A nanobody against the cell division protein SepF

The surface this nanobody covered on SepF, from Actinomadura, was mostly beta strand, with a helix and a few loop residues alongside. It offered exposed valines and leucines, interspersed with aspartates, an arginine and backbone groups available for hydrogen bonding. All structures and effects described here were computed, with each design judged at its predicted interface, and none was measured.

The target sequence: MVKSLRPQNYNEVLYVGHFFRKGVPVLMDLTDLTDGDAKRLVDFATGLVFGRGGALDRVDRKLFLLQP

The starting nanobody: EVQLLESGGGLVQPGGSLRLSCAASGFTLRDSSMSWVRQAPGKGPEWVSGIIRGSGYTYYADSVKGRFTISRDNSKNTLYLQMNSLRAEDTAVYYCAKTQNRPYGPPFAYRGQGTLVTVSS

The two are predicted to dock like this:
């Protein structure tokens, strides 16, 4: 199962991290955010993923797939 | 050398169905997360569907959820997109794409030449 989430801030990206740590792939949908806010959340998610040896792929302009 | 070759496009009436194929060579499909991406005339690329490396879990854009099904046949190293209940707005060139492990790069930088799907009366 791939979990689809629309985080709006850092606290909600931590929730994305929760599913990621359980081995659940997450589609992180940032389409509602400005480019600047989206970049900040992607930077944060990158640290969460790469620190644990996972992958983070950009599948569309503001759609990101986190893979454990 | 990595190569992707899309096929199966054509002219179809609204409500119809079409199955696209993407023959991959130079890498093992199972080891890569793959996507279908489409580009309508005069518009930018739009991600449609993806399949996760290894596990094969599938996921879809809201615009196609329930109508399209992505799948793969690892023995033939081929990716598929089954498209049902086609609409005029589905008209586009369809590309299969190998995703990159790069959160900041172009979203579908490695893709084939595409196959045209035209949905028209």
């Amino acid at each position: 199962m791939v979990k689809s989430l629309r985080p709006q801030n850092y606290n909600e990206v931590l929730y994305v991290g929760h599913f990621f740590r359980k081995g659940v792939p997450v589609l992180m949908d940032l389409t509602d955010l400005t480019d600047g806010d989206a970049k900040r959340l992607v930077d944060f998610a990158t640290g969460l993923v790469f620190g644990r040896g996972g992958a983070l792929d950009r599948v569309d302009r503001k759609l990101f797939l986190l893979q454990p | 050398e990595v190569q992707l070759l899309e096929s199966g496009g054509g002219l179809v009436q609204p409500g119809g169905s079409l199955r696209l194929s993407c023959a991959a060579s130079g890498f093992t499909l199972r080891d890569s997360s793959m996507s279908w991406v489409r580009q309508a005339p005069g518009k930018g690329p739009e991600w449609v569907s993806g399949i996760i490396r290894g596990s094969g879990y599938t996921y879809y854009a809201d615009s196609v959820k329930g109508r399209f099904t992505i799948s793969r046949d690892n023995s033939k190293n081929t990716l598929y997109l089954q498209m049902n209940s086609l609409r005029a707005e589905d008209t586009a060139v369809y590309y299969c794409a190998k995703t990159q492990n790069r959160p900041y790069g172009p979203p579908f930088a490695y893709r084939g030449q595409g196959t045209l799907v035209t949905v028209s009366s």

Numbering runs sequentially along each chain, without an antibody scheme. The binder's CDR3 followed target residues A55 to D60 and reached the helix at V42, D43 and T46, while CDR2 and framework residue W47 covered neighboring, largely hydrophobic ground. Each variant carried one binder edit and was compared with the baseline, the best design up to that point.

We begin with I52E in CDR2, where isoleucine rested against target V2 and L65. By prediction, this variant should bind far less tightly than the baseline. It could not be placed reliably, perhaps because a carboxylate is costly to bury against hydrophobic side chains.

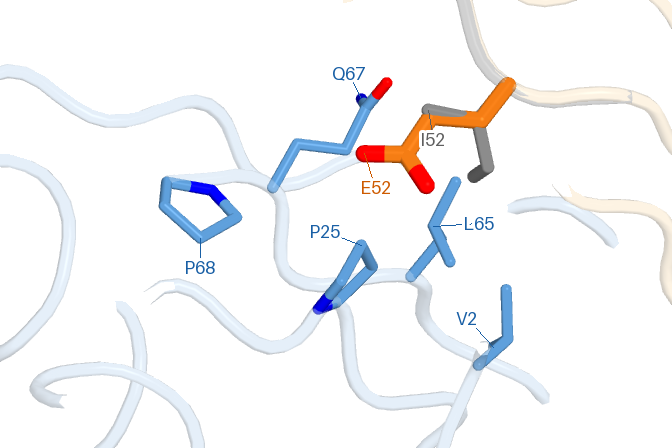
I52E overlaid on the earlier pose near target V2, P25 and L65, with the old side chain gray, the new one orange and target residues blue. Dashes in these pictures mark polar contacts in a single prediction; a bond that most other predictions lack is treated as absent in the text.

R102Y replaced a CDR3 arginine that only grazed target L56, D57 and R58. The computed effect was favorable for binding, and the variant became the baseline. Y102 hydrogen-bonded through its backbone to target D57 and the backbone of L56, while binder Q100 gained a backbone bond to D57 and binder P103 reached target V42. The benefit therefore seemed to lie in how the loop settled.

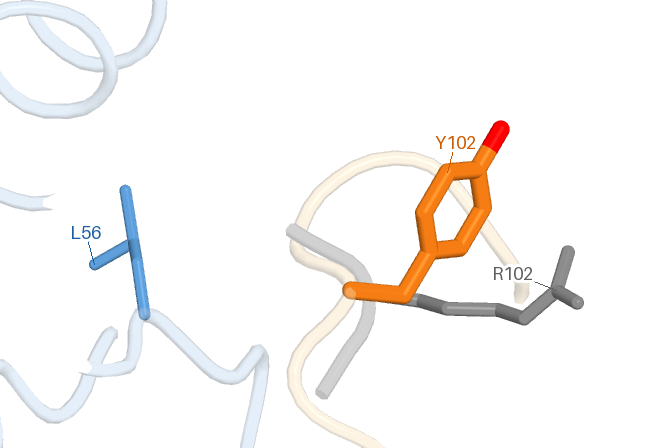
R102Y beside target L56.

F108Y added a hydroxyl to a CDR3 ring that lay against target V59 and D60. Following this edit, the binder was expected to hold more tightly, and the tyrosine was kept. It stayed against D60 and now hydrogen-bonded to it, a natural pairing of donor and carboxylate that probably explained the gain.

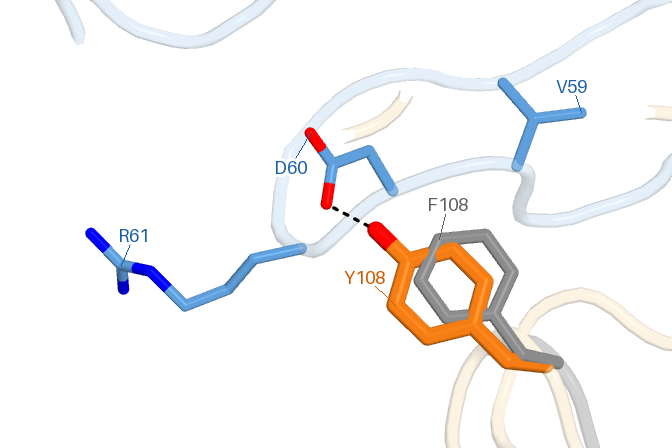
F108Y near target V59, D60 and R61.

Q100D changed a CDR3 glutamine that had only slight contact with target D57. It was a predicted loss for binding, so the baseline stood. The aspartate made equally little contact, and binder N101 and Y102 lost their backbone bonds to D57. Repulsion between the two acids may have unsettled the loop.

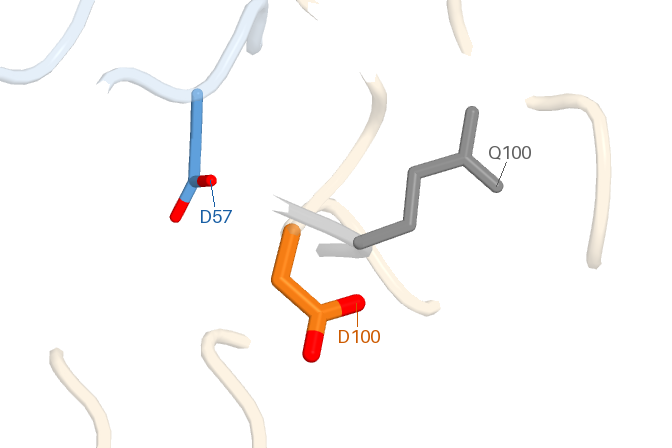
Q100D beside target D57.

Next came S35W, at a CDR1 serine that just brushed target V59. Modelled binding was greatly diminished. Tryptophan did press against V59, but binder I52 lost touch with target V2. The large ring may have shifted the fit, so a new contact need not mean a better interface.

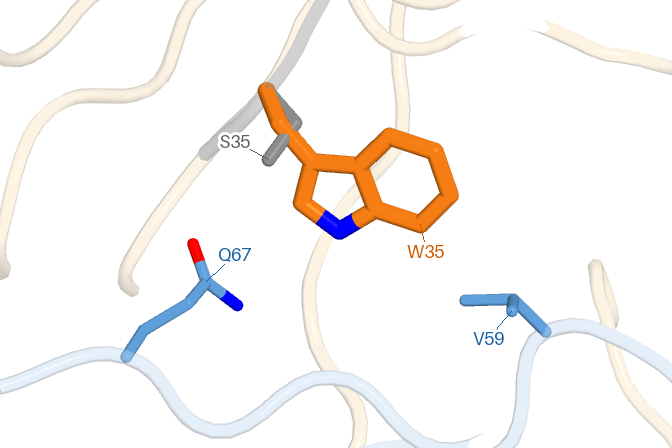
S35W near target V59 and Q67, with the old binder overlaid on the new pose.

P103I replaced a CDR3 proline nestled against target V42, L56 and F64. This variant was predicted to bind much less tightly than the baseline. Isoleucine touched target L56, D57, R58 and F64 but left V42, and binder N101 and Y102 lost backbone bonds to D57. Proline's constrained backbone probably helped the loop meet helix and strand together.

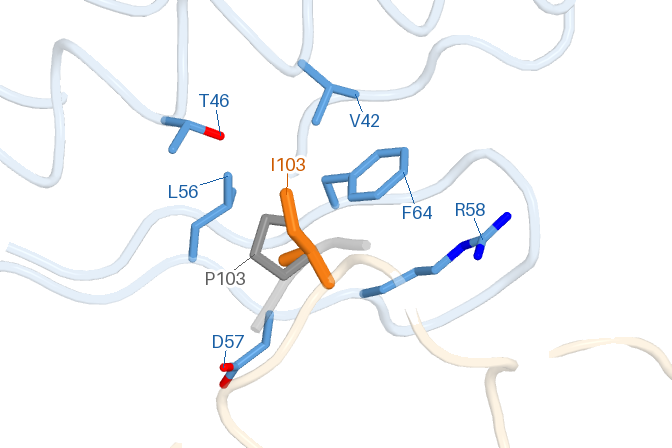
P103I among target V42, L56, D57, R58 and F64.

S33K put lysine in place of a CDR1 serine that hydrogen-bonded to target Q67. The computed effect was strongly unfavorable for binding. No dependable arrangement emerged, leaving the cause uncertain, though the long, charged side chain may have fitted poorly, even with target D57 nearby.

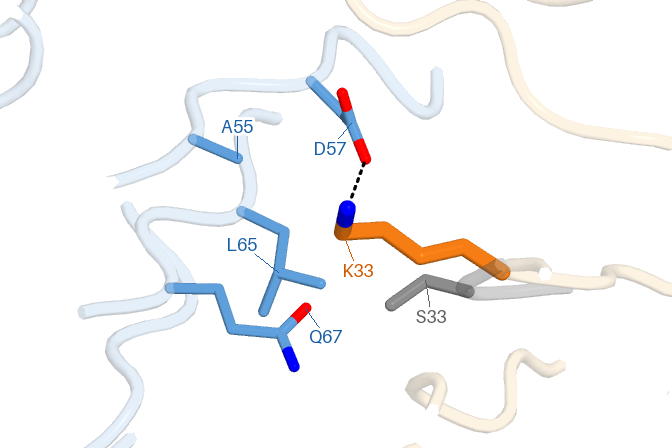
S33K near target D57, L65 and Q67.

Y108K removed the tyrosine that lay against target D60 and hydrogen-bonded to it. Following this edit, the binder was expected to hold far less tightly, and its position on the target became uncertain. Lysine can pair with aspartate, but opposite charge apparently could not stand in for the ring.

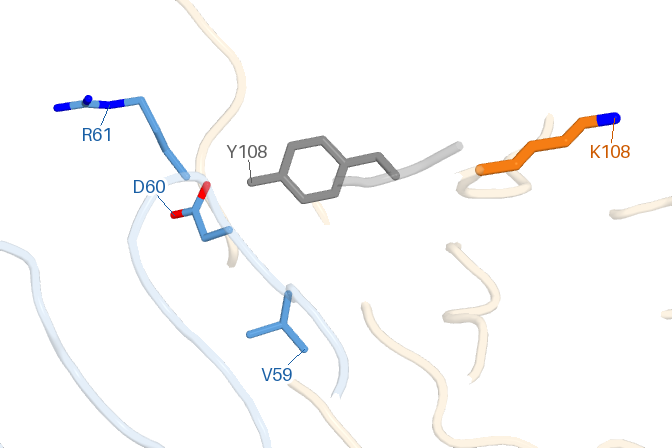
Y108K overlaid on the earlier pose near target V59, D60 and R61.

N101F changed a CDR3 asparagine that touched target A55 and made a backbone bond to D57. It was a modelled loss for binding. Phenylalanine contacted both residues, and binder R53 gained a salt bridge to D57. However, the bonds from binder S33 to target Q67 and from binder Y102 to D57 disappeared, and such losses presumably outweighed the gains.

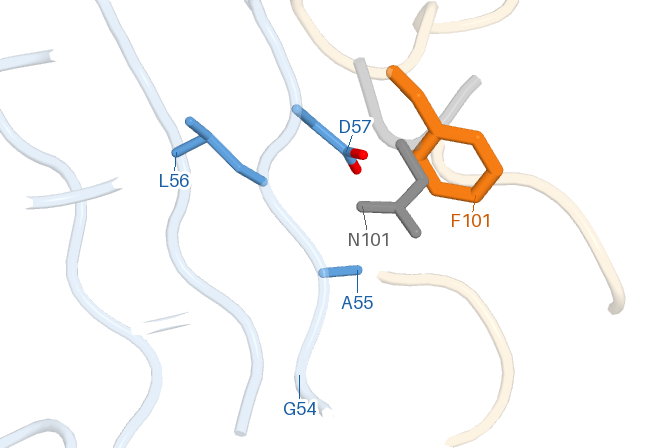
N101F beside target A55, L56 and D57.

Then P107E was examined, at a CDR3 proline resting on target R58 and D60. Predicted binding was diminished. Glutamate kept both contacts and formed a salt bridge with R58, but also brought its charge close to D60. That repulsion, perhaps with the loss of proline's rigidity, seemed to cost more than the bridge returned.

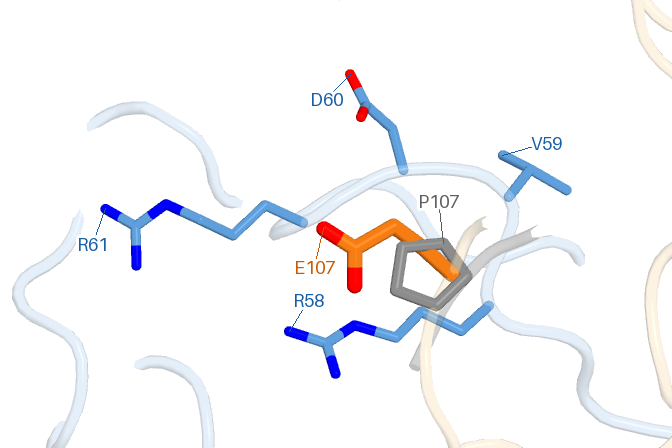
P107E near target R58 and D60.

Y108L exchanged the tyrosine bonded to target D60 for a branched hydrophobic residue. By prediction, this variant should bind far more weakly than the baseline. It yielded no trustworthy docking. Taken with phenylalanine and lysine, this suggested that the position needed an aromatic ring, with the hydroxyl as a bonus.

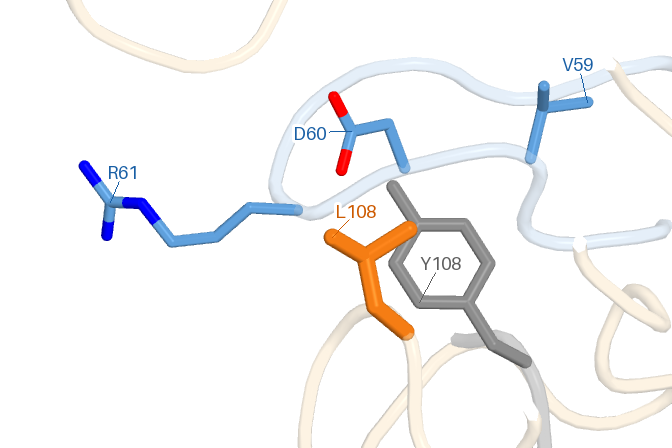
Y108L near target V59, D60 and R61.

S33H returned to the serine bonded to target Q67. The computed effect was strongly favorable for binding, and this edit joined R102Y+F108Y in the baseline. Histidine gave up that bond and lay across target D57, V59 and L65. Binder R53 gained a salt bridge to D57 and a backbone bond to Q67, although binder N101 and Y102 lost backbone bonds to D57. A compact, polar ring plausibly filled space that serine left empty and lysine suited poorly.

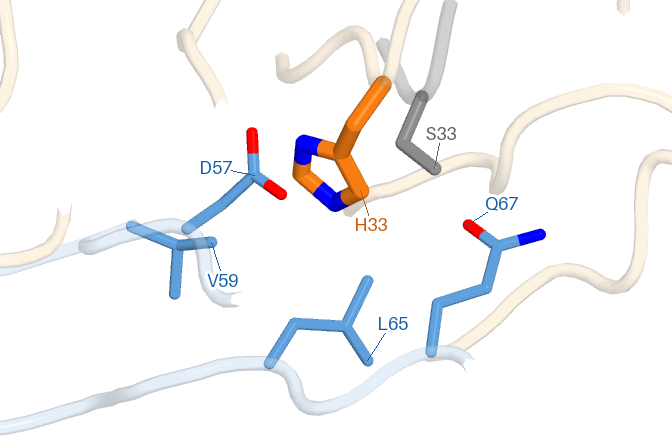
S33H among target D57, V59, L65 and Q67.

T99A trimmed a CDR3 threonine that hydrogen-bonded to target D57 and touched both D57 and V59. Following this edit, the binder was expected to hold much less tightly. Alanine still touched D57 but could not make the bond, and binder H33 and R53 lost their contact and salt bridge with that aspartate. Threonine appeared to support a whole network there.

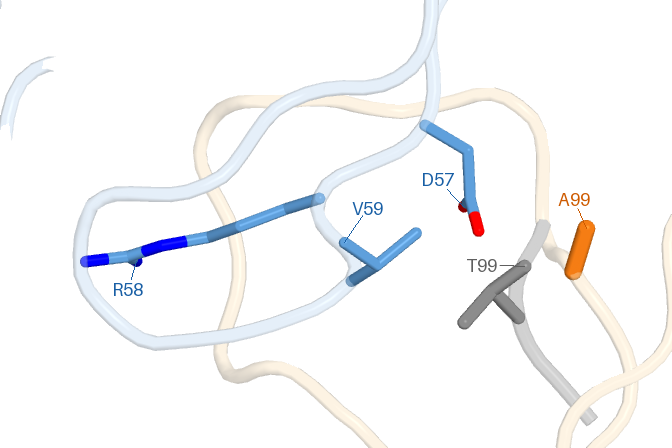
T99A beside target D57, R58 and V59.

Y102I replaced the tyrosine whose backbone paired with that of target L56. It was a large predicted loss for binding. The pairing survived, but binder Q100 lost its backbone bond to target D57. The contacts hardly explained so large a drop; isoleucine, unlike arginine or tyrosine, branches next to the backbone and may have altered the loop's shape.

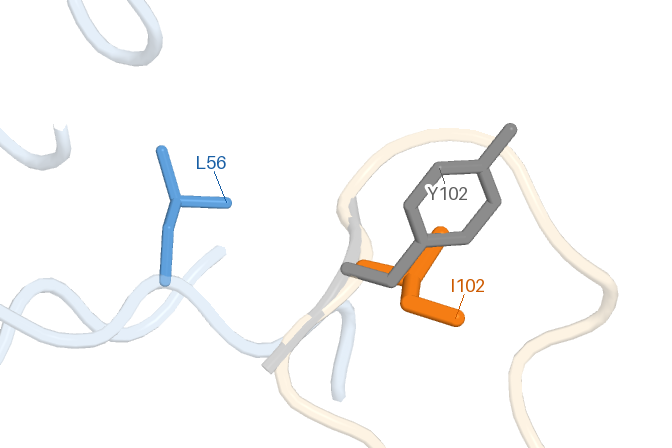
Y102I beside target L56.

R53K was examined at the CDR2 arginine that formed a salt bridge with target D57 and met Q67 through packing and a backbone bond. Modelled binding was sharply diminished. Lysine kept the charge but found no lasting contact, and binder T99 and Q100 lost their bonds to D57. Arginine's reach and broad hydrogen-bonding head were probably what mattered.

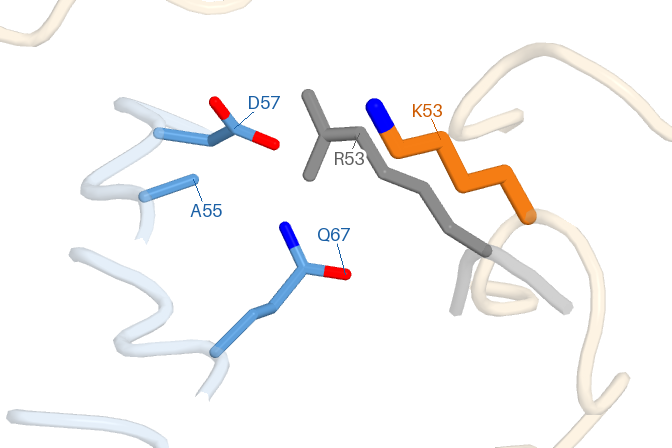
R53K near target A55, D57 and Q67.

Y104I changed the CDR3 tyrosine that leaned on V42 of the target helix and hydrogen-bonded to D43 and T46. This variant was predicted to bind far less tightly than the baseline. Its placement was unreliable, but isoleucine has neither the reach nor the hydroxyl for those bonds, which likely cost the hold on the helix.

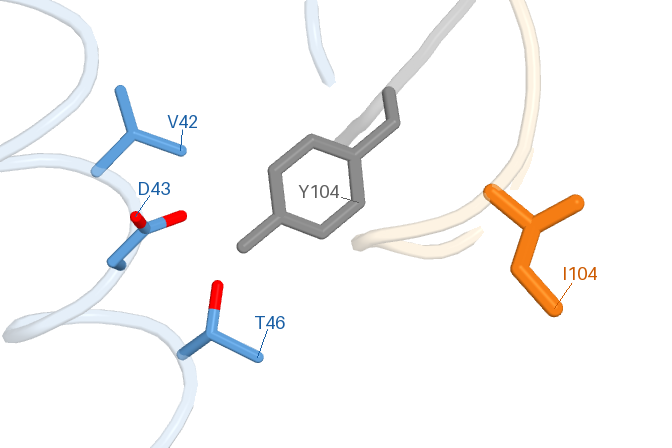
Y104I overlaid on the earlier pose near target V42, D43 and T46.

N101F was then made on the baseline carrying H33, where the asparagine touched target A55 and hydrogen-bonded to the backbone of L56. The computed effect was strongly unfavorable for binding, and this time no credible complex emerged. Possibly the edit had less to offer in compensation, since binder R53 already had its salt bridge.

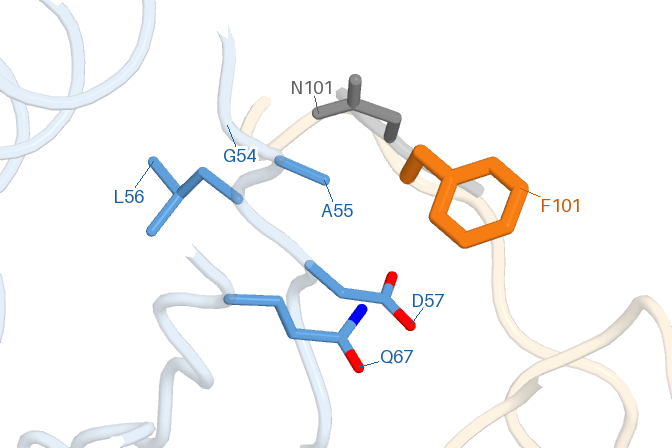
N101F near target A55, L56, D57 and Q67.

The best design overall was S33H+R102Y+F108Y, with a confidently modelled interface and far better predicted binding than the start.

Its sequence: EVQLLESGGGLVQPGGSLRLSCAASGFTLRDSHMSWVRQAPGKGPEWVSGIIRGSGYTYYADSVKGRFTISRDNSKNTLYLQMNSLRAEDTAVYYCAKTQNYPYGPPYAYRGQGTLVTVSS

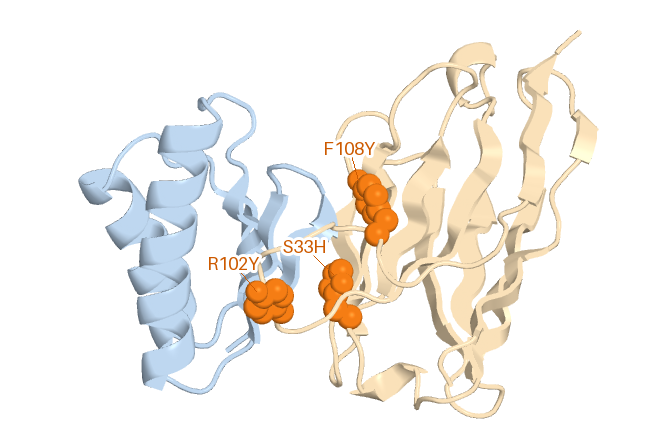
The final complex, with the target pale blue, the binder pale orange and the side chains of S33H+R102Y+F108Y as orange spheres.

So what did this target want from a binder? The predictions favored surrounding target D57 with a compact ring at binder position 33, arginine at 53 and threonine at 99. They favored tyrosine at 104 for the target helix and at 108 for target D60, and hydrophobic isoleucine at 52 against target L65. Along the strand, they preferred binder Q100, N101 and Y102, with prolines at 103 and 107, probably to present the loop's backbone for hydrogen bonding. Binder W47, Y57, Y59 and G105 also made contacts but were never varied.

The predictions argued against acids beside the target's aspartates or hydrophobic patch, large rings at binder positions 35 and 101, and aliphatic replacements for the CDR3 tyrosines tested. Lysine fared badly at 33, 53 and 108 despite nearby target acids, suggesting that shape and hydrogen-bond geometry counted for more here than opposite charge alone.